# Designing a nanobody against a Bacteroidota toxin

The target is a toxin from Bacteroidota, possibly just one domain of it: MAKYRLSNTAKEDLIRIHHYGVQKFGLQQADEYFETFFEYFEVIARRPYSFEAVDFIKKGYRRFVCGSDSIYYKVNEQTVDIMAIVGQQDLKNKL

The starting binder is this nanobody, numbered sequentially along its chain: QVQLVESGGGLVQPGRSLRLSCAASGYISDDDFMAWYRQAPGKQRELVASIMGETIAAYADSVKGRFTISRDNGKNTVYLQMNSLKPEDTAVYYCNVVLKGYWGQGTQVTVSS

In silico complex, binder last:
């Protein structure tokens, strides 16, 4: 059974993205976008090596692009650790 | 299969405090995203505060500095400490597990002299 875990940084990113989305786009759109992240976490967990390795950004990391945000993760045996979710507009603050 | 019950609402004077509780009957993961929403008459429901785990929280600008969300995983309960209450805070407050579709029935908070 494929599994993933959220780092504290990824949780902070998710909360920030959701609060921003509610303020700018409304609750329904923000919830839908938030749900999409969890769907993609499941995809990543099922196929952890199918997405771009980004060792040049950080050793051992891979990247899955989700809309204007990117999900950064690493693979540990039977699990995937979701390490950060970075928006194109937030790159200067995270990288 | 989780039921959420809000409590702690009431009628208070401006400037006073209330503490809302949301007790869950059933399993809620430490990673579940929980939130407080409120809806005043004639207005859209708005997000007040959210928490993931015990320490990762965010707040609406209108309540930042006055409200504190916290979570006691041992008691399966989320709290909203509401200080310096204003008449604008008058609403029904709802607890929610985001994306799981679990909502409570709400608790009325009325701030009036």
């Amino acid at each position: 059974m494929a599994k993933y875990r959220l780092s504290n940084t990824a949780k902070e990113d998710l909360i920030r993205i959701h609060h921003y989305g509610v303020q700018k786009f409304g609750l329904q759109q923000a919830d839908e976008y938030f749900e999409t992240f969890f769907e993609y976490f499941e995809v990543i967990a099922r196929r952890p090596y199918s997405f771009e390795a980004v060792d040049f950004i950080k050793k051992g990391y891979r990247r899955f692009v989700c809309g204007s945000d990117s999900i950064y993760y690493k693979v540990n045996e039977q699990t995937v650790d979701i390490m950060a979710i970075v928006g194109q507009q937030d790159l200067k603050n995270k990288l | 299969q989780v039921q959420l019950v809000e409590s702690g609402g009431g009628l208070v004077q401006p400037g006073r405090s209330l503490r809302l509780s949301c007790a869950a009957s059933g399993y809620i993961s430490d990673d579940d995203f929980m939130a407080w929403y409120r809806q005043a008459p004639g207005k859209q429901r708005e997000l007040v505060a959210s928490i993931m785990g015990e320490t990762i929280a965010a707040y609406a600008d209108s309540v930042k500095g006055r409200f504190t969300i916290s979570r006691d995983n041992g008691k399966n309960t989320v709290y909203l400490q509401m200080n310096s209450l204003k008449p604008e805070d008058t609403a029904v407050y709802y607890c929610n597990v985001v994306l799981k579709g679990y909502w409570g029935q709400g608790t009325q908070v009325t701030v009036s002299s």

Every structure and binding outcome here comes from prediction, and none has been measured.

## CDR2 and its neighbours on the target's helices

Problem: Is binding gained or reduced with the binder mutations M52F/A58F?

Solution: Neither; predicted binding is about unchanged. In CDR2, M52 rests against target K11, I15 and F34, while F52 exchanges F34 for L6, L14 and F38. F58 adds target I15 and R16 but lacks the backbone hydrogen bond that A58 makes to target H19. Wider contact brings no clear benefit, so the starting sequence remains the working design.

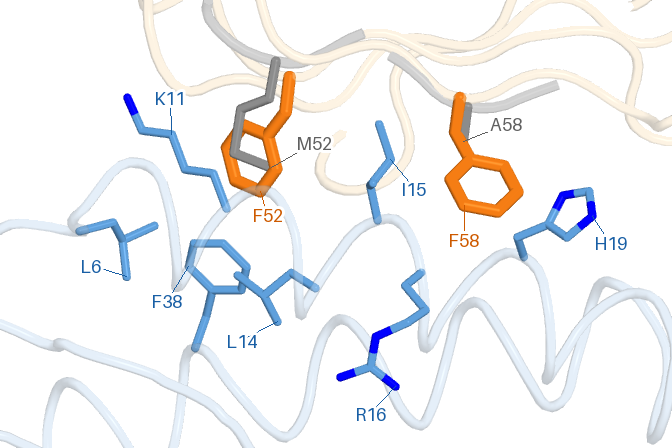
M52F/A58F near target K11, I15, R16, H19 and F38, with old side chains gray, new ones orange and target residues blue. In every panel, a dashed line is a polar contact in that particular model; the text counts only contacts that most of the models share.

Problem: Is S50G harmful or helpful to the complex?

Solution: Harmful, by prediction. S50 in CDR2 hydrogen-bonds to target H19, and the glycine variant cannot be placed reliably. Losing the hydroxyl or loosening the backbone could be responsible. Serine stays.

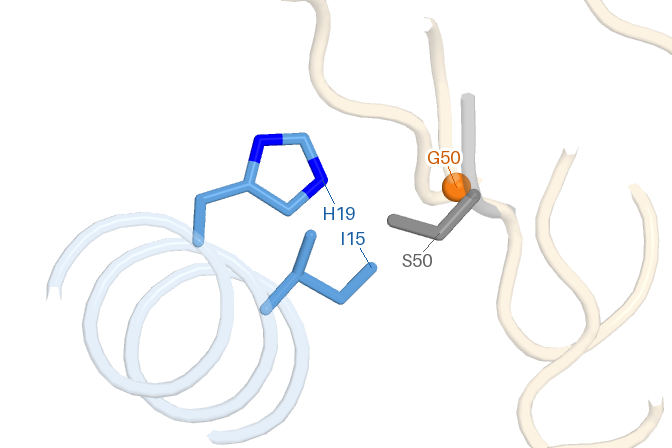
S50G beside target I15 and H19.

Problem: How does F33D alter the interaction with the target?

Solution: The predicted interaction is greatly diminished. F33 in CDR1 lies against target I15, H18 and F34, whereas the aspartate variant has no dependable fit. A charge is probably costly to bury on this largely hydrophobic patch, and the mutation is discarded.

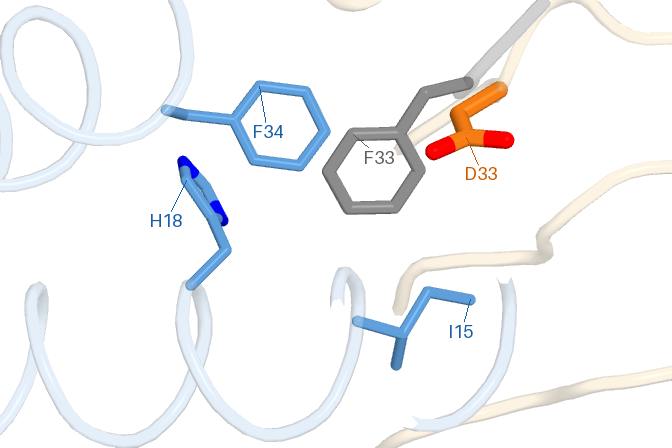
F33D laid onto the earlier design's pose, with target I15, H18 and F34.

Problem: Would dropping S50G/L99Y from the panel mean missing a better binder?

Solution: No, drop it; predicted binding declines. S50 bonds to target H19, and L99 in CDR3 meets target F34, E35 and F38, but the variant's contacts are uncertain. Since S50G is unfavourable alone, this says little about tyrosine at 99.

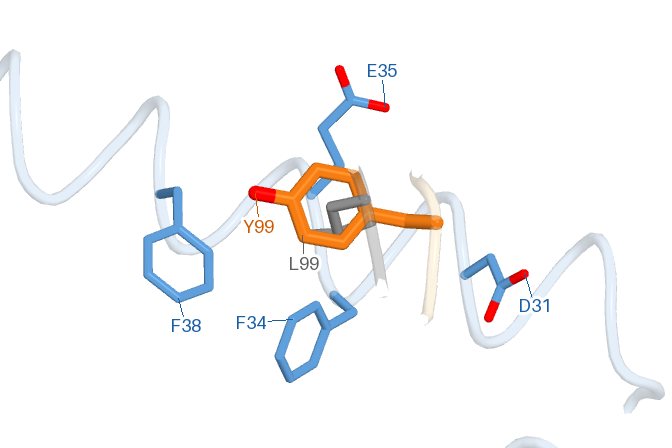
L99Y near target D31, F34, E35 and F38.

Problem: Does I56F/Y59G favour binding or disfavour it?

Solution: It disfavours binding in the model and is set aside. In CDR2, I56 fits among target N8, K11, E12 and I15, while Y59 only grazes target H19. The variant has no trustworthy placement. The ring may crowd the helix, or glycine may destabilise CDR2.

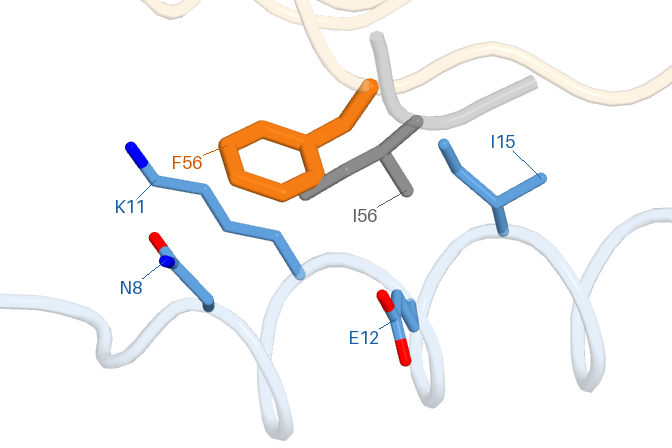
I56F beside target N8, K11, E12 and I15.

Problem: Is I56G/A58S worse at binding than the working design?

Solution: Yes, it is predicted to be far worse. Glycine removes the side chain that meets target N8, K11, E12 and I15, and serine adds a polar group beside target H19. No clear binding mode emerges. Lost hydrophobic contact is a plausible cause, and neither mutation is kept.

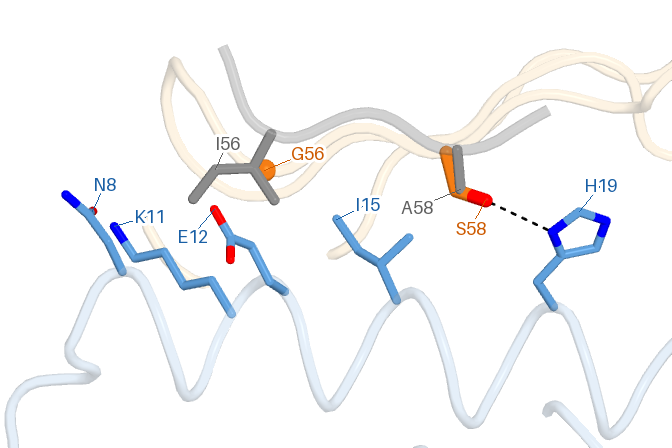
I56G/A58S with target N8, K11, E12, I15 and H19.

Problem: Is binding gained or reduced with F33Q/I56W?

Solution: Reduced, according to the prediction, so the working design stands. A polar amide replaces the ring facing target I15, H18 and F34, and a bulky indole replaces the isoleucine beside target N8 and E12. With the new arrangement unresolved, either mutation could be at fault.

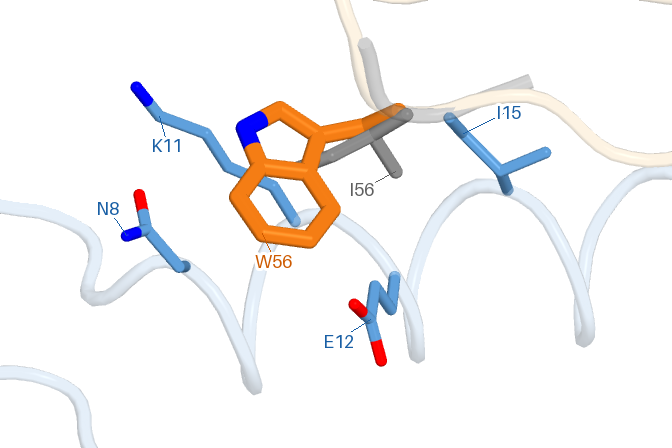
I56W near target N8, K11, E12 and I15.

Problem: Is M52Y/A58L harmful or helpful to the complex?

Solution: Helpful in the model, and this becomes the working design. Y52 contacts target K11 and L14, where methionine meets K11, I15 and F34. L58 gives up the backbone hydrogen bond to target H19 but spans I15, R16 and H19, and binder S50 gains contact with target I15. Leucine may fit this stretch more comfortably than phenylalanine, which reaches the same residues, although position 52 also differs between those designs.

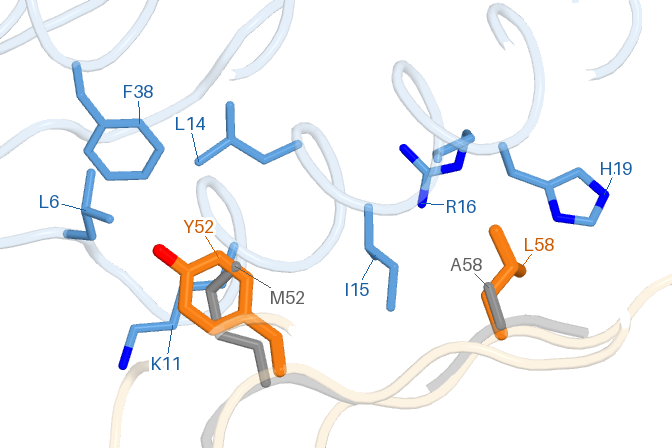
M52Y/A58L with target K11, L14, I15, R16 and H19.

## CDR1 and CDR2 around target K11, I15 and F34

Problem: How does F33N/I56E alter the interaction with the target?

Solution: The modelled interaction is sharply diminished, and both mutations are rejected. F33 covers target I15, H18 and F34, and I56 meets target N8, K11 and E12, but the variant finds no convincing position. Both sites lose hydrophobic side chains, and glutamate may also repel target E12.

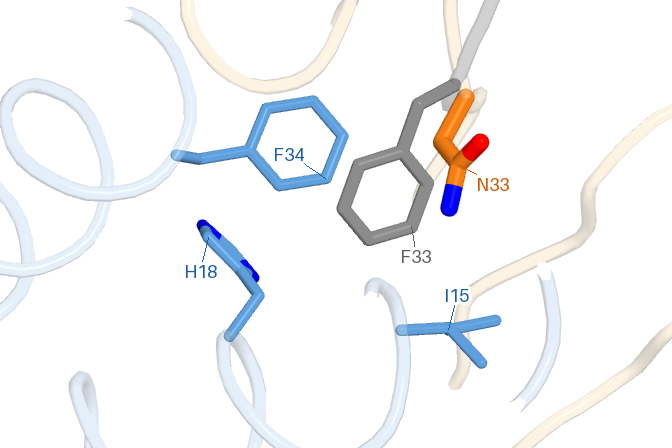
F33N laid onto the earlier design's pose, beside target I15, H18 and F34.

Problem: Would leaving out I56Y/Y59T mean missing a better binder?

Solution: No, leave it out; predicted binding falls steeply. Y56 retains target N8, K11 and E12 and adds a hydrogen bond to N8, while position 59 still only brushes target H19. Elsewhere, binder F33 trades target H18 for L14, binder Y52 loses L14, binder L58 loses I15, and binder L99 gains target D31. The mutations seem to shift the wider interface at a cost the new bond cannot repay.

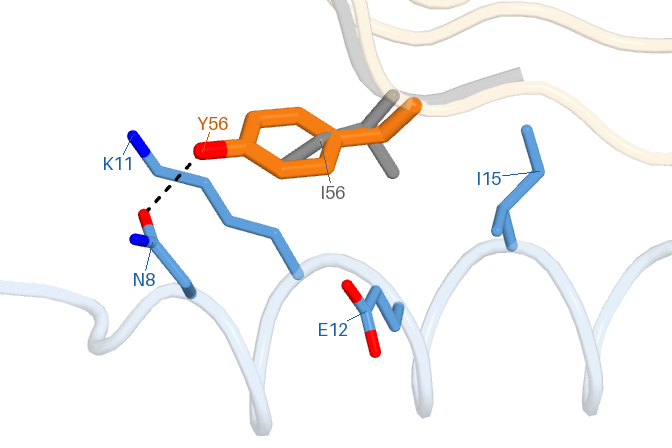
I56Y with target N8, K11, E12 and I15.

Problem: Does D31P/F33I favour binding or disfavour it?

Solution: It favours predicted binding, and both CDR1 mutations join the working design. Binder D31 forms a salt bridge with target K11, whereas P31 leans on target F38. I33 keeps target I15 and F34 but releases H18. Binder Y52 swaps target L14 for I15, binder L99 gains target D31, and binder S50 eases away from I15.

Proline may stiffen the loop, and isoleucine preserves the hydrophobic character missing from aspartate, glutamine and asparagine at 33. Neither mutation can be credited alone.

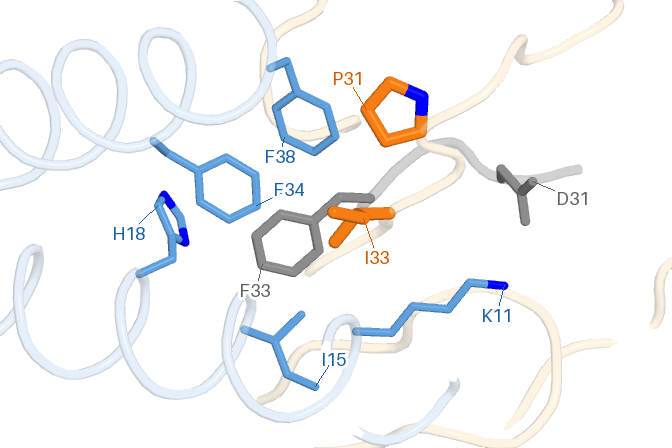
D31P/F33I near target K11, I15, H18, F34 and F38.

Problem: Is P31D/G53S worse at binding than the working design?

Solution: Yes, it is computed to be worse. Restoring aspartate gives up proline's contact with target F38 without recovering the salt bridge. In CDR2, S53 hydrogen-bonds to target K11, where glycine has no lasting contact, and binder Y52 regains target L14. Losing either proline's rigidity or glycine's backbone freedom may outweigh those additions, so P31 and G53 stay.

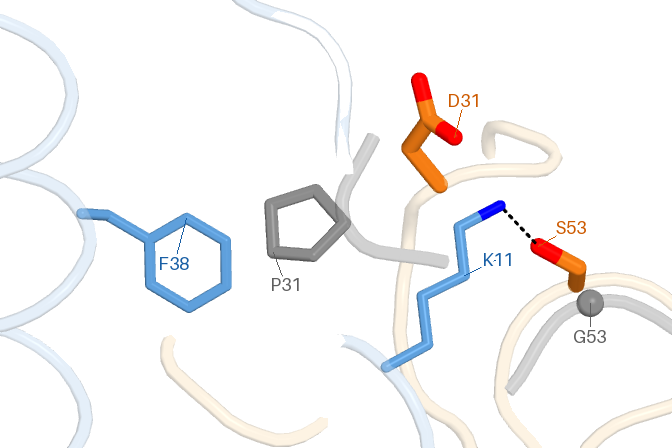
P31D/G53S with target K11 and F38.

## CDR2 along target N8 to H19, and CDR3 near E35

Problem: Is binding gained or reduced with I56M/A57P?

Solution: Reduced in the prediction, so neither mutation is carried forward. M56 holds target N8 and K11 but loses isoleucine's contact with E12. Position 57 skims target I15 either way. Methionine may fit less snugly, or proline may strain CDR2.

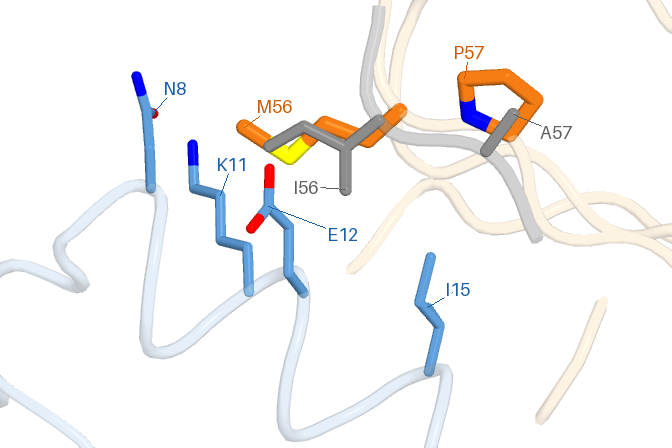
I56M/A57P beside target N8, K11, E12 and I15.

Problem: Is S50A harmful or helpful to the complex?

Solution: It is predicted to be very harmful, and serine stays. S50 now makes only glancing contact with target I15, and the alanine variant cannot be positioned with confidence. The contacts do not explain so large a loss, though together with S50G it suggests that the hydroxyl matters.

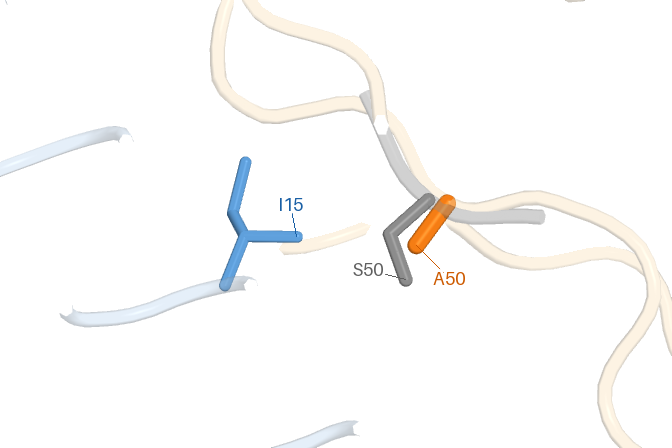
S50A next to target I15.

Problem: How does Y52W/L99N alter the interaction with the target?

Solution: It leaves the predicted interaction essentially unaltered. W52 adds target L14 and F38 to tyrosine's L6, K11 and I15. N99 keeps target D31 and F34 and hydrogen-bonds to E35, but loses F38. Binder P31 gains target F34, while binder V98 loses it and framework Y37 loses target L27. Gains and losses may cancel, and the working design is retained.

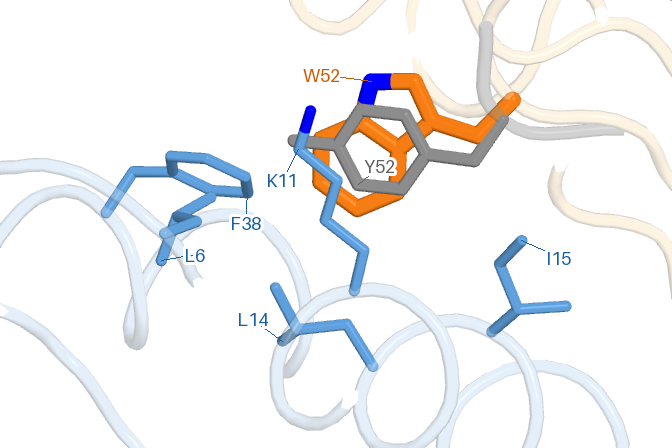
Y52W among target L6, K11, L14, I15 and F38.

Problem: Would dropping L58I mean missing a better binder?

Solution: No, it is expected to bind about the same. Both isomers lie against target I15, R16 and H19, suggesting that this surface tolerates either branching pattern. Leucine stays.

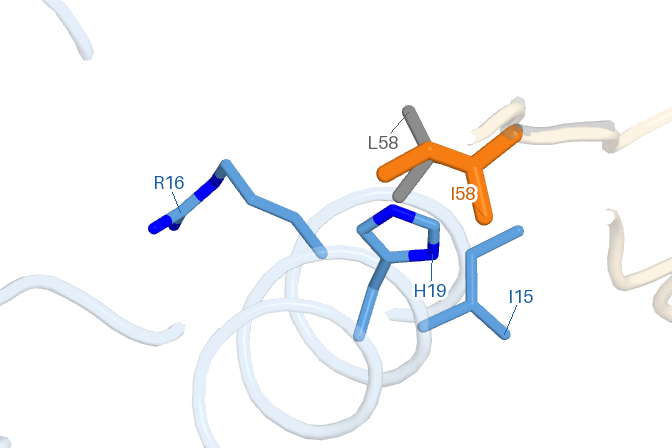
L58I beside target I15, R16 and H19.

Problem: Does Y52I favour binding or disfavour it?

Solution: It favours binding in the model and enters the working design. I52 keeps tyrosine's contacts with target K11 and I15 and exchanges L6 for L14. In CDR1, D30 gains a salt bridge to target K11, P31 reaches target L6 and I33 reaches target H18, while L99 in CDR3 loses target D31. The benefit belongs to this single mutation, perhaps because a compact hydrophobic side chain lets CDR1 settle closer.

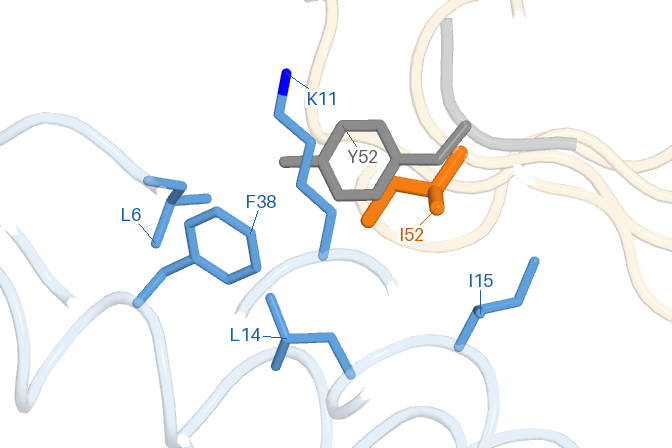
Y52I among target L6, K11, L14, I15 and F38.

Problem: Is S50N/L58M worse at binding than the working design?

Solution: Yes, far worse by prediction, and it is rejected. Position 50 still touches target I15, and position 58 still meets target I15, R16 and H19, so the contacts offer no explanation. The other replacements of serine cast suspicion on S50N, but methionine may contribute.

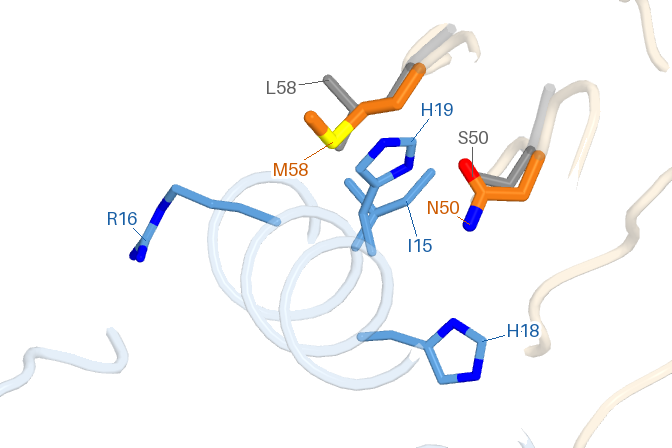
S50N/L58M with target I15, R16, H18 and H19.

## The whole interface

The best design carries D31P/F33I/M52I/A58L. It has a confidently modelled interface and is predicted to bind far better than the starting nanobody.

Its sequence is: QVQLVESGGGLVQPGRSLRLSCAASGYISDPDIMAWYRQAPGKQRELVASIIGETIALYADSVKGRFTISRDNGKNTVYLQMNSLKPEDTAVYYCNVVLKGYWGQGTQVTVSS

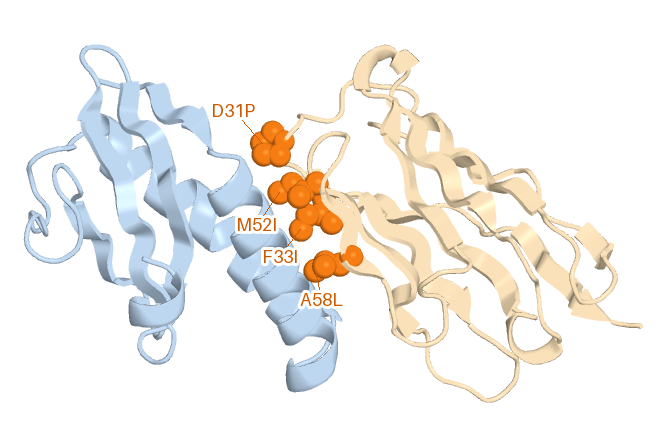
The final complex, with the target pale blue, the binder pale orange and the side chains that differ from the start as orange spheres.

The predictions favour compact hydrophobic side chains around target I15. Binder I33 also covers target H18 and F34, binder I52 meets K11 and L14, and leucine or isoleucine at binder 58 reaches R16 and H19. They also favour keeping binder S50 and I56, the latter against target N8, K11 and E12. Every design replacing either fares worse, although position 56 is never changed alone.

Around this core, the favoured design pairs binder D30 with target K11 and sets binder P31 against L6 and F38. In CDR3, hydrophobic V98 and L99 cover the region around target F34. From the framework, L47 meets target H19 and V22, while Y37 and W103 meet target L27; these framework residues are never varied.

The predictions argue against polar or charged residues at binder 33, and against glycine, glutamate or large rings at 56, though most of that evidence comes from paired mutations. Aromatic bulk at 52 is tolerated, but isoleucine is preferred to tyrosine. Extra contacts or a new hydrogen bond are not enough by themselves to improve predicted binding.